Interviewer: An arginine in a loop of the target, YfaZ from Saccharospirillaceae, sits where two heavy-chain loops of our antibody Fv meet.

The target sequence is: MAENLESCFMFKKTLAAVLATASASVFAGGAVDFALSDKSVRLEHDAVLVGTGAHLSTGGIYNEDSGNWALSAGFNAVDATMANRELIGGVGFRGFGLHTVQSDISVAIGVGGFLRWQPDFMNGLGLEGQGYVAPSILSFGDLVDTYEGVGRLTYKVLPQARAFLGYHVLGGTYTDGNVWEAVDSTFHIGFRITY

The starting antibody is: VH: EVQLVESGAEVKKPGSSVKVSCKASGYTYTNYVDHWVRQAPGQGLEWMGGIDPNFGEIYYAQKFQGRVTITADESTSTAYMELSSLRSEDTAVYYCARESGTGGKREEVWGQGTTVTVSS VL: QSALTQPASVSGSLGQSVTISCTGTSSDFRNLKYVSWYQQHPGKAPNLMIYEDKRPSGVSNRFSGSKSGNTASLTISGLQAEDEADYYCSSIASGIIVVFGGGTKLTVL

Computed backbone of the complex, before any changes:
């Protein structure tokens, strides 16, 4: 284990600083998602990189029932076509640091993307989804693979605010016993604030 | 029925910045993109950048990367374009244009244009 | 040099038809995407006349658009004096990034 590199990152000591850094890293605009389930709290910040159409995201989740948690950071190349202003999507990568009862912190790099659809005929209702898969060659530590998926029904409450309800799954298969362990597998409600 | 009204004409010195506003009225829509297009005297149309405030997407023409900043305030239905480090060749009429629509149907409205003159 | 090439000028007589071309000149425009046509009278903002093969509300059916590969065309039939203006084509490079042609001056004889 690379103890000096871990201490350089000050992983446990910088958790609160990650939140402060995420809220200070606004360049062209972005969004903050806050989600609650009966077992977990999730926060995500998605920043739009100026002039590129790329998004840089950071997020965290804590599951109070299991004590599991995860931190994530991602990068997506986003495309919004003139033929369909109701739809936006992106593809990219998302790094995960998972803490579970099965393992100390394990790391994975997922490939995937997101899609958001908010058609005018649904009067502010919309659908969104996000998914990332880390195969074994991109899963490190005790992980064999890692999956994240989210699906949401959204509603535009205010110009800069969406409420949502949905389902989020995040977890992986671990080498010992080939056991799947979820950081989160819950229904949630929440809101997204754009700026 | 939808109107875009831009801020008034400006005279600027080289090296300064200009910020043009574009306010929409009469509009009740959900999905749109605001574009900024300029036209130097006797020249054609030149796209500068655009913003989709509903999804928070912003794109700039490569020529203007680093000098242009496009923002929007959806609550006031106003878009802004700021161009910095002005040069004499930035003298032009600056238009905002809003496109909206779905399912192959498109509406597009242009502002009246803002004349920016850069002279020493 | 624009990535979309238009003739500098075209002319036609009252009541005749005229076609203005718009040709992609780079690999990004081998197949033009979401082509639009704009009319601009002197001192006025451009006005959208055609998007793909469709007309916005309020645009005369004398205006039509077509596209094949790297070339798009605007056809104006039954020319009228008020059709005398500058015409621009546009296409999408990627995302919401728009590129305009150099413009065509239409003269009605």
């Amino acid at each position: 284990m690379a103890e000096n590199l871990e201490s350089c990152f000050m992983f446990k000591k910088t958790l609160a600083a990650v939140l402060a850094t995420a809220s200070a890293s606004v360049f062209a605009g972005g969004a903050v998602d806050f989600a609650l389930s009966d077992k977990s709290v999730r926060l995500e910040h998605d920043a739009v990189l100026v002039g590129t159409g790329a998004h840089l995201s950071t997020g965290g989740i804590y599951n109070e029932d299991s004590g599991n948690w995860a931190l994530s950071a991602g990068f997506n190349a986003v495309d919004a076509t003139m033929a369909n202003r109701e739809l936006i999507g992106g593809v990219g990568f998302r790094g995960f640091g998972l803490h579970t009862v099965q393992s100390d912190i394990s790391v994975a790099i997922g490939v995937g993307g997101f899609l958001r659809w908010q058609p005018d005929f649904m009067n502010g209702l919309g659908l969104e989804g996000q998914g990332y898969v880390a195969p074994s060659i991109l899963s490190f530590g005790d992980l064999v693979d890692t999956y994240e998926g989210v699906g949401r029904l959204t509603y535009k409450v205010l110009p800069q605010a969406r409420a949502f309800l949905g389902y989020h799954v995040l977890g992986g298969t671990y080498t010992d016993g080939n056991v799947w362990e979820a950081v989160d597998s819950t229904f949630h409600i929440g809101f997204r604030i754009t700026y | 029925e939808v109107q875009l009204v831009e801020s008034g004409a400006e005279v600027k010195k080289p090296g300064s910045s200009v910020k043009v506003s574009c306010k929409a009225s009469g509009y009740t829509y959900t999905n749109y993109v605001d574009h900024w297009v300029r036209q130097a005297p006797g020249q054609g149309l030149e796209w500068m950048g655009g913003i989709d405030p509903n999804f928070g997407e912003i794109y700039y023409a490569q020529k203007f990367q680093g000098r242009v900043t496009i923002t929007a305030d959806e609550s006031t239905s106003t878009a802004y374009m700021e161009l910095s480090s002005l040069r004499s060749e930035d003298t032009a009429v600056y238009y905002c244009a809003r496109e909206s629509g779905t399912g192959g149907k498109r509406e597009e409205v242009w502002g009246q244009g803002t004349t920016v003159t850069v002279s020493s | 040099q624009s990535a979309l090439t238009q003739p500098a000028s075209v002319s036609g007589s009252l009541g005749q038809s005229v076609t203005i071309s718009c040709t992609g000149t780079s690999s990004d425009f081998r197949n033009l995407k979401y082509v639009s046509w704009y009319q601009q009278h002197p001192g006025k903002a451009p006005n959208l006349m055609i998007y793909e093969d469709k007309r916005p509300s309020g645009v005369s059916n004398r205006f039509s658009g077509s596209k094949s590969g790297n070339t798009a065309s605007l056809t104006i039939s039954g020319l009228q004096a008020e059709d005398e203006a500058d015409y621009y084509c546009s296409s999408i490079a990627s995302g919401i990034i728009v590129v305009f042609g150099g413009g065509t001056k239409l003269t009605v004889l």

Numbering runs sequentially along each chain, without an antibody scheme. What surrounds that arginine?

Designer: Target R85 forms a salt bridge with heavy-chain E99. Target M82 lies against CDR-H3 and CDR-L3, while target D120 accepts hydrogen bonds from CDR-H1. All structures and binding outcomes here are computed, and none has been measured.

Interviewer: What does heavy-chain V33A+G101A do?

Designer: Computed binding is about the same, so the start remains the running best. A101 meets target A83 and forms a backbone hydrogen bond with target R85, but the shortened residue 33 nearly loses that arginine. Gain and loss may cancel.

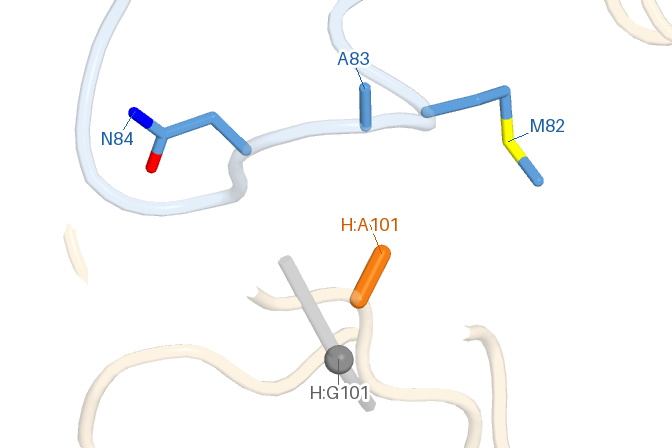
Heavy-chain G101A is shown near target M82, A83 and N84, with the old residue overlaid in gray, the new in orange and the target in blue. Here and below, any dashes link polar atoms that lie close in one sampled model; the description keeps to bonds found in a majority of the models.

Interviewer: And heavy-chain E99Y + light-chain I96T?

Designer: That design comes out behind in the prediction. Tyrosine rests against target M82 and R85 but cannot replace the salt bridge, and threonine only grazes target A80, which isoleucine covers. Either loss could matter.

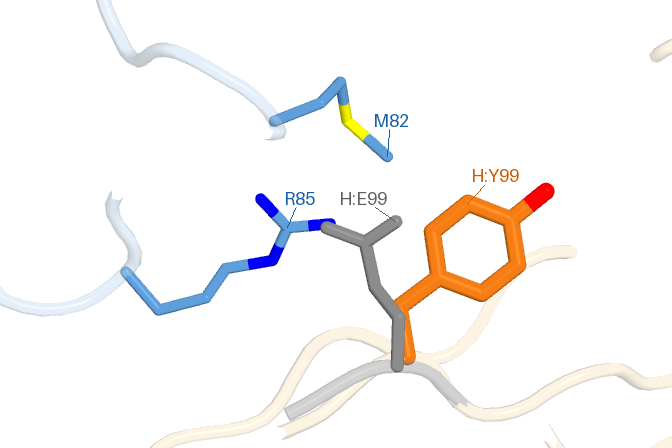
Heavy-chain E99Y is shown with target M82 and R85.

Interviewer: How about heavy-chain T102I + light-chain I97R?

Designer: The prediction is level, so neither change is kept. I102 stays against target D120 but leaves target E86. R97 adds a hydrogen bond to the backbone of target G51, with no evident net benefit.

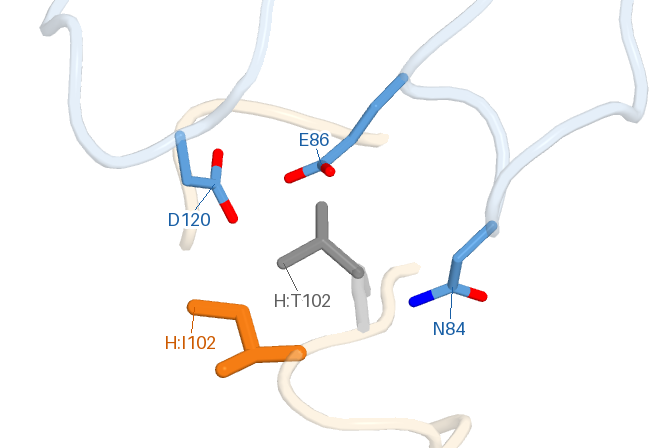
Heavy-chain T102I appears beside target N84, E86 and D120.

Interviewer: What happens with heavy-chain F55S+Y59W in CDR-H2?

Designer: Computed binding goes down. Serine gives up the phenyl ring's packing against target E86 and I88, while tryptophan loses tyrosine's hydrogen bond to the backbone of target V78. The pose also shifts, suggesting these residues help seat the loop.

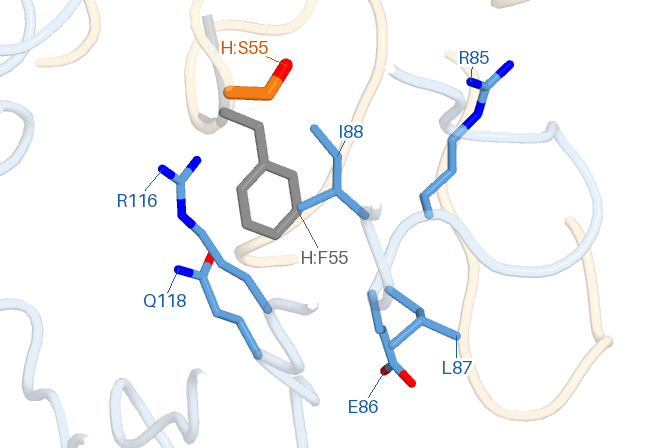
Heavy-chain F55S is drawn with target E86, I88 and their neighbours.

Interviewer: And heavy-chain Y29T+E99D?

Designer: It roughly ties in the prediction, and the start stays. T29 gains a hydrogen bond to target D120. The shorter D99 loses target M82 but holds the salt bridge to target R85, so charge may matter more than length there.

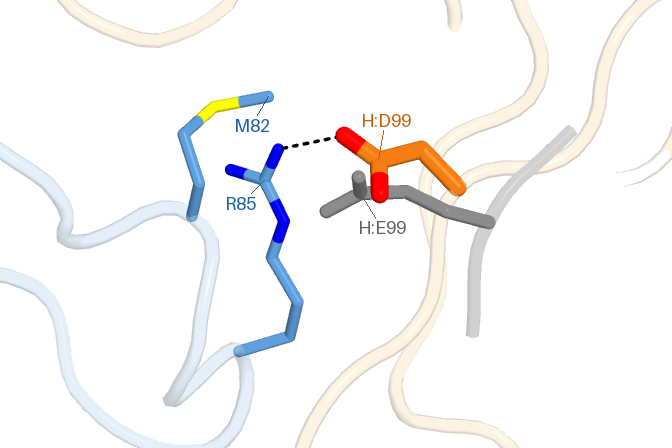
Heavy-chain E99D is shown beside target M82 and R85.

Interviewer: What about heavy-chain N31S+G101A?

Designer: This comes out ahead in the prediction and becomes the running best. S31 keeps a hydrogen bond to target D120, gives up one to target Q118 and settles against target E86. A101 again bonds to the backbone of target R85. Since G101A brings no gain alongside V33A, serine may be the contributor, though neither change is isolated.

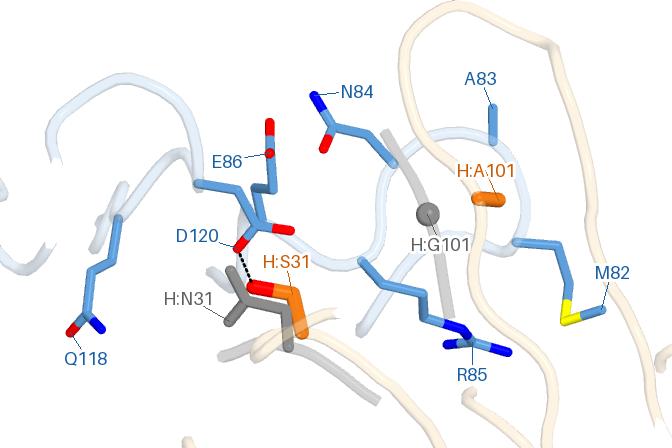
Heavy-chain N31S+G101A appears with target A83, R85, E86, Q118 and D120.

Interviewer: On that background, what does heavy-chain Y29K+D52L do?

Designer: Computed binding goes up, and both changes carry forward. The contacts explain little: K29 touches target D120 less than tyrosine does, and L52, like the aspartate, only brushes target R85, now with target A80 too. Perhaps leucine is easier to shield from water than a poorly paired acid.

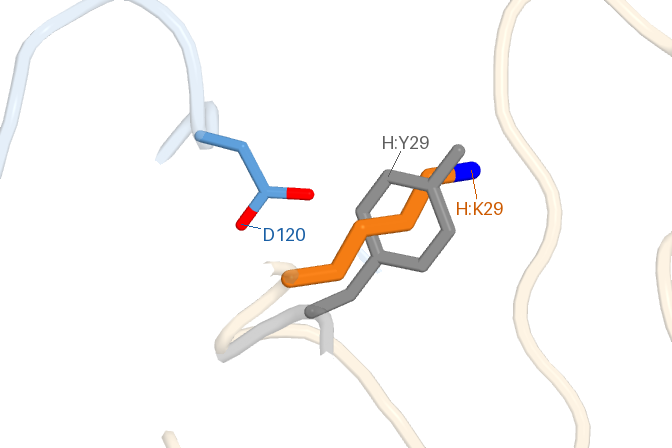
Heavy-chain Y29K is drawn near target D120.

Interviewer: And heavy-chain P53I+S100R?

Designer: The design comes out far ahead in the prediction and is the new running best. Where serine only skims target R85, R100 makes a salt bridge with target D120. The backbones of heavy-chain I53 and F55 also gain hydrogen bonds to target R162, possibly because removing proline lets CDR-H2 settle against the target's strands. Either change, or both, could drive the gain.

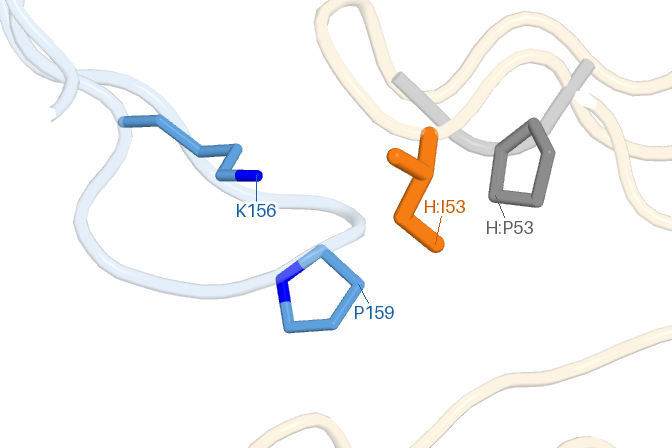
Heavy-chain P53I is shown with target K156 and P159.

Interviewer: How does heavy-chain T30R+G56A fare?

Designer: It is expected to hurt, and is dropped. R30 loses threonine's side-chain hydrogen bond to target D120, and A56 touches target T194 without glycine's backbone bond. Heavy-chain I53 and F55 also lose their bonds to target R162.

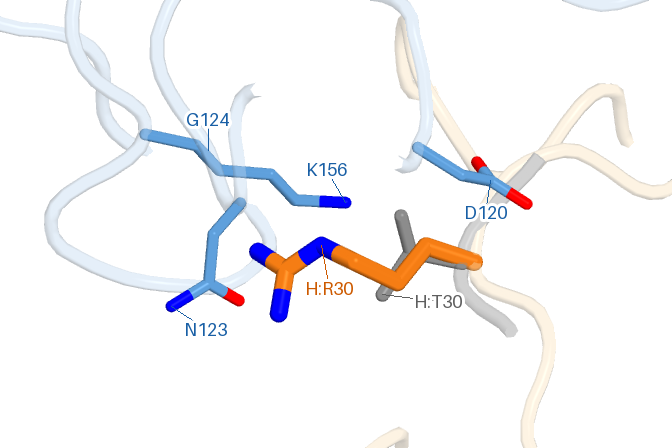
Heavy-chain T30R appears among target D120, N123, G124 and K156.

Interviewer: What about heavy-chain Y59I+R106T?

Designer: Computed binding falls. Isoleucine still meets target V48 but has no hydroxyl to bond with target H55, and threonine appears too short to reach target M82 as arginine does.

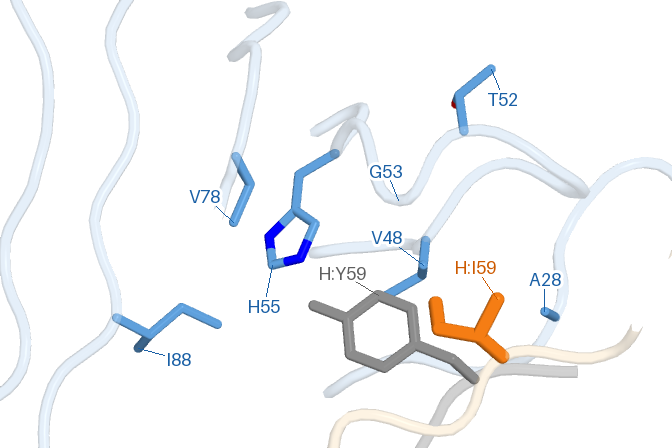
Heavy-chain Y59I is drawn with target V48, H55 and nearby residues.

Interviewer: And heavy-chain N54S+G56L?

Designer: It falls behind the running best in the prediction. Serine loses asparagine's hydrogen bonds to target Q118, and leucine trades the backbone bond to target T194 for packing. Both designs replacing heavy-chain G56 lose bonds to target R162, so the loop's shape may depend on glycine.

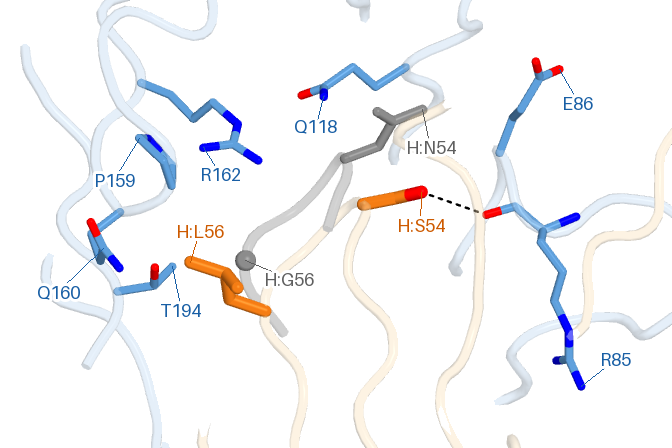
Heavy-chain N54S+G56L is shown with target Q118, Q160, R162 and T194.

Interviewer: What does heavy-chain F55E+A101S do?

Designer: The pair is expected to hurt. Glutamate gains a salt bridge with target R116 but surrenders the ring's contacts with target E86, L87, W117 and Q118. S101 keeps the backbone bond to target R85 and adds a hydrogen bond to target M82, making the lost ring the likelier cause.

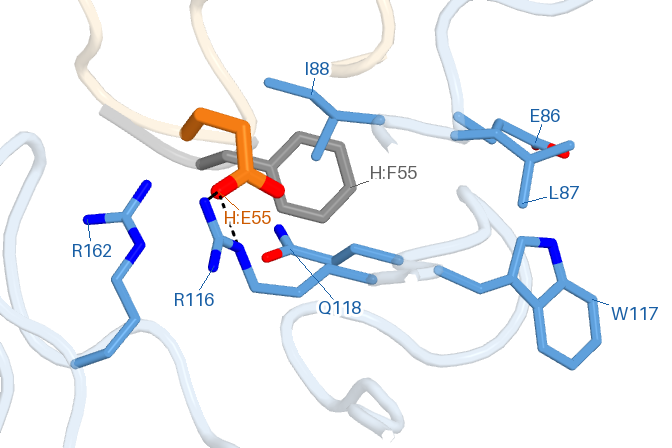
Heavy-chain F55E appears among target E86, L87, I88, R116, W117 and Q118.

Interviewer: How about light-chain S94H+G95I?

Designer: Computed binding holds steady, so the running best stands. H94 exchanges a hydrogen bond to target V78 for contact with target T52 and G53. I95 adds packing and keeps its backbone bonds, but heavy-chain Y60 loses its bond to target G51, perhaps offsetting that.

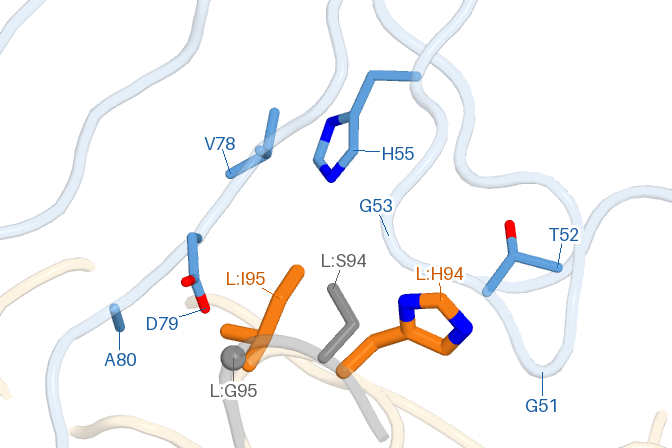
Light-chain S94H+G95I is drawn with target T52, G53, V78, D79 and A80.

Interviewer: And heavy-chain K29Y+A101G, restoring two starting residues?

Designer: The prediction hardly moves, and K29 and A101 stay. Tyrosine lies against target D120 as lysine now does, and glycine preserves the backbone bond to target R85. This hints that heavy-chain S31 and L52 matter more in their respective pairs.

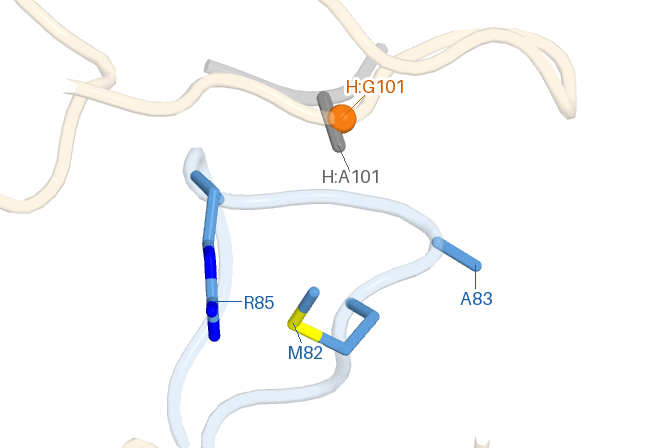
Heavy-chain A101G is shown beside target M82, A83 and R85.

Interviewer: What happens with heavy-chain S31N+L52F?

Designer: Computed binding goes down. N31 lacks serine's backbone bond to target D120, and heavy-chain T30 loses its side-chain bond there. F52 reaches beyond target R85 to A80 and I88, yet heavy-chain F55 loses its bond to target R162. The larger side chains may displace their neighbours.

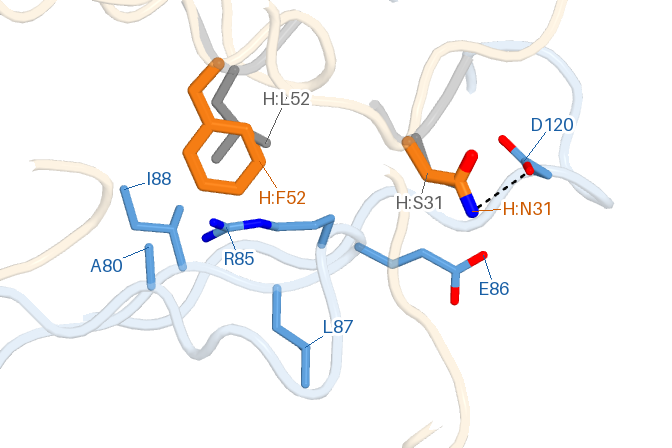
Heavy-chain S31N+L52F appears with target A80, R85, E86, I88 and D120.

Interviewer: Which design ranks highest overall?

Designer: Heavy-chain Y29K+N31S+D52L+P53I+S100R+G101A, with the light chain unchanged, comes out far ahead of the start, and its interface is predicted with confidence.

Its sequence is: VH: EVQLVESGAEVKKPGSSVKVSCKASGYTKTSYVDHWVRQAPGQGLEWMGGILINFGEIYYAQKFQGRVTITADESTSTAYMELSSLRSEDTAVYYCARERATGGKREEVWGQGTTVTVSS VL: QSALTQPASVSGSLGQSVTISCTGTSSDFRNLKYVSWYQQHPGKAPNLMIYEDKRPSGVSNRFSGSKSGNTASLTISGLQAEDEADYYCSSIASGIIVVFGGGTKLTVL

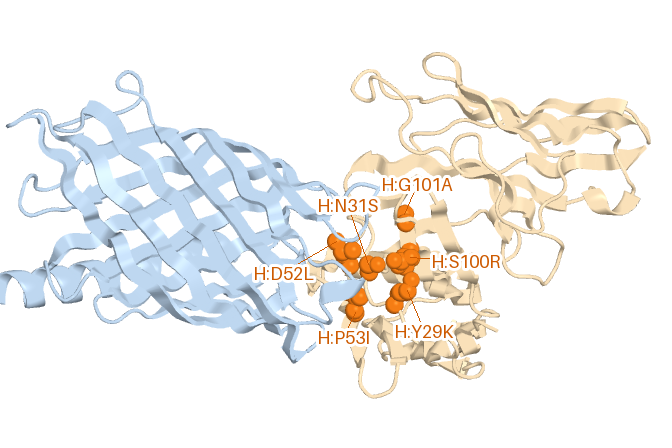
The whole complex is shown with the target in pale blue, the antibody in pale orange and side chains that differ from the start as orange spheres.

Interviewer: So what does this target want from a binder?

Designer: The predictions favor complementary charges in CDR-H3: an acid at heavy-chain 99 for target R85, and arginine at heavy-chain 100 for target D120. Small hydroxyl side chains at heavy-chain 30 and 31 engage the same aspartate.

Against the target's strands, they favor heavy-chain L52, I53, N54, F55, G56 and Y59, combining hydrogen bonds with broad aromatic packing. Heavy-chain R106 covers target M82, while heavy-chain 29 and 101 and light-chain 94 and 95 look tolerant.

Because the changes come in pairs, each preference is an inference. The predictions argue against removing the heavy-chain F55 ring or E99 charge, adding a side chain at heavy-chain 56, or gaining bulk at the cost of hydrogen bonds to target D120 and R162.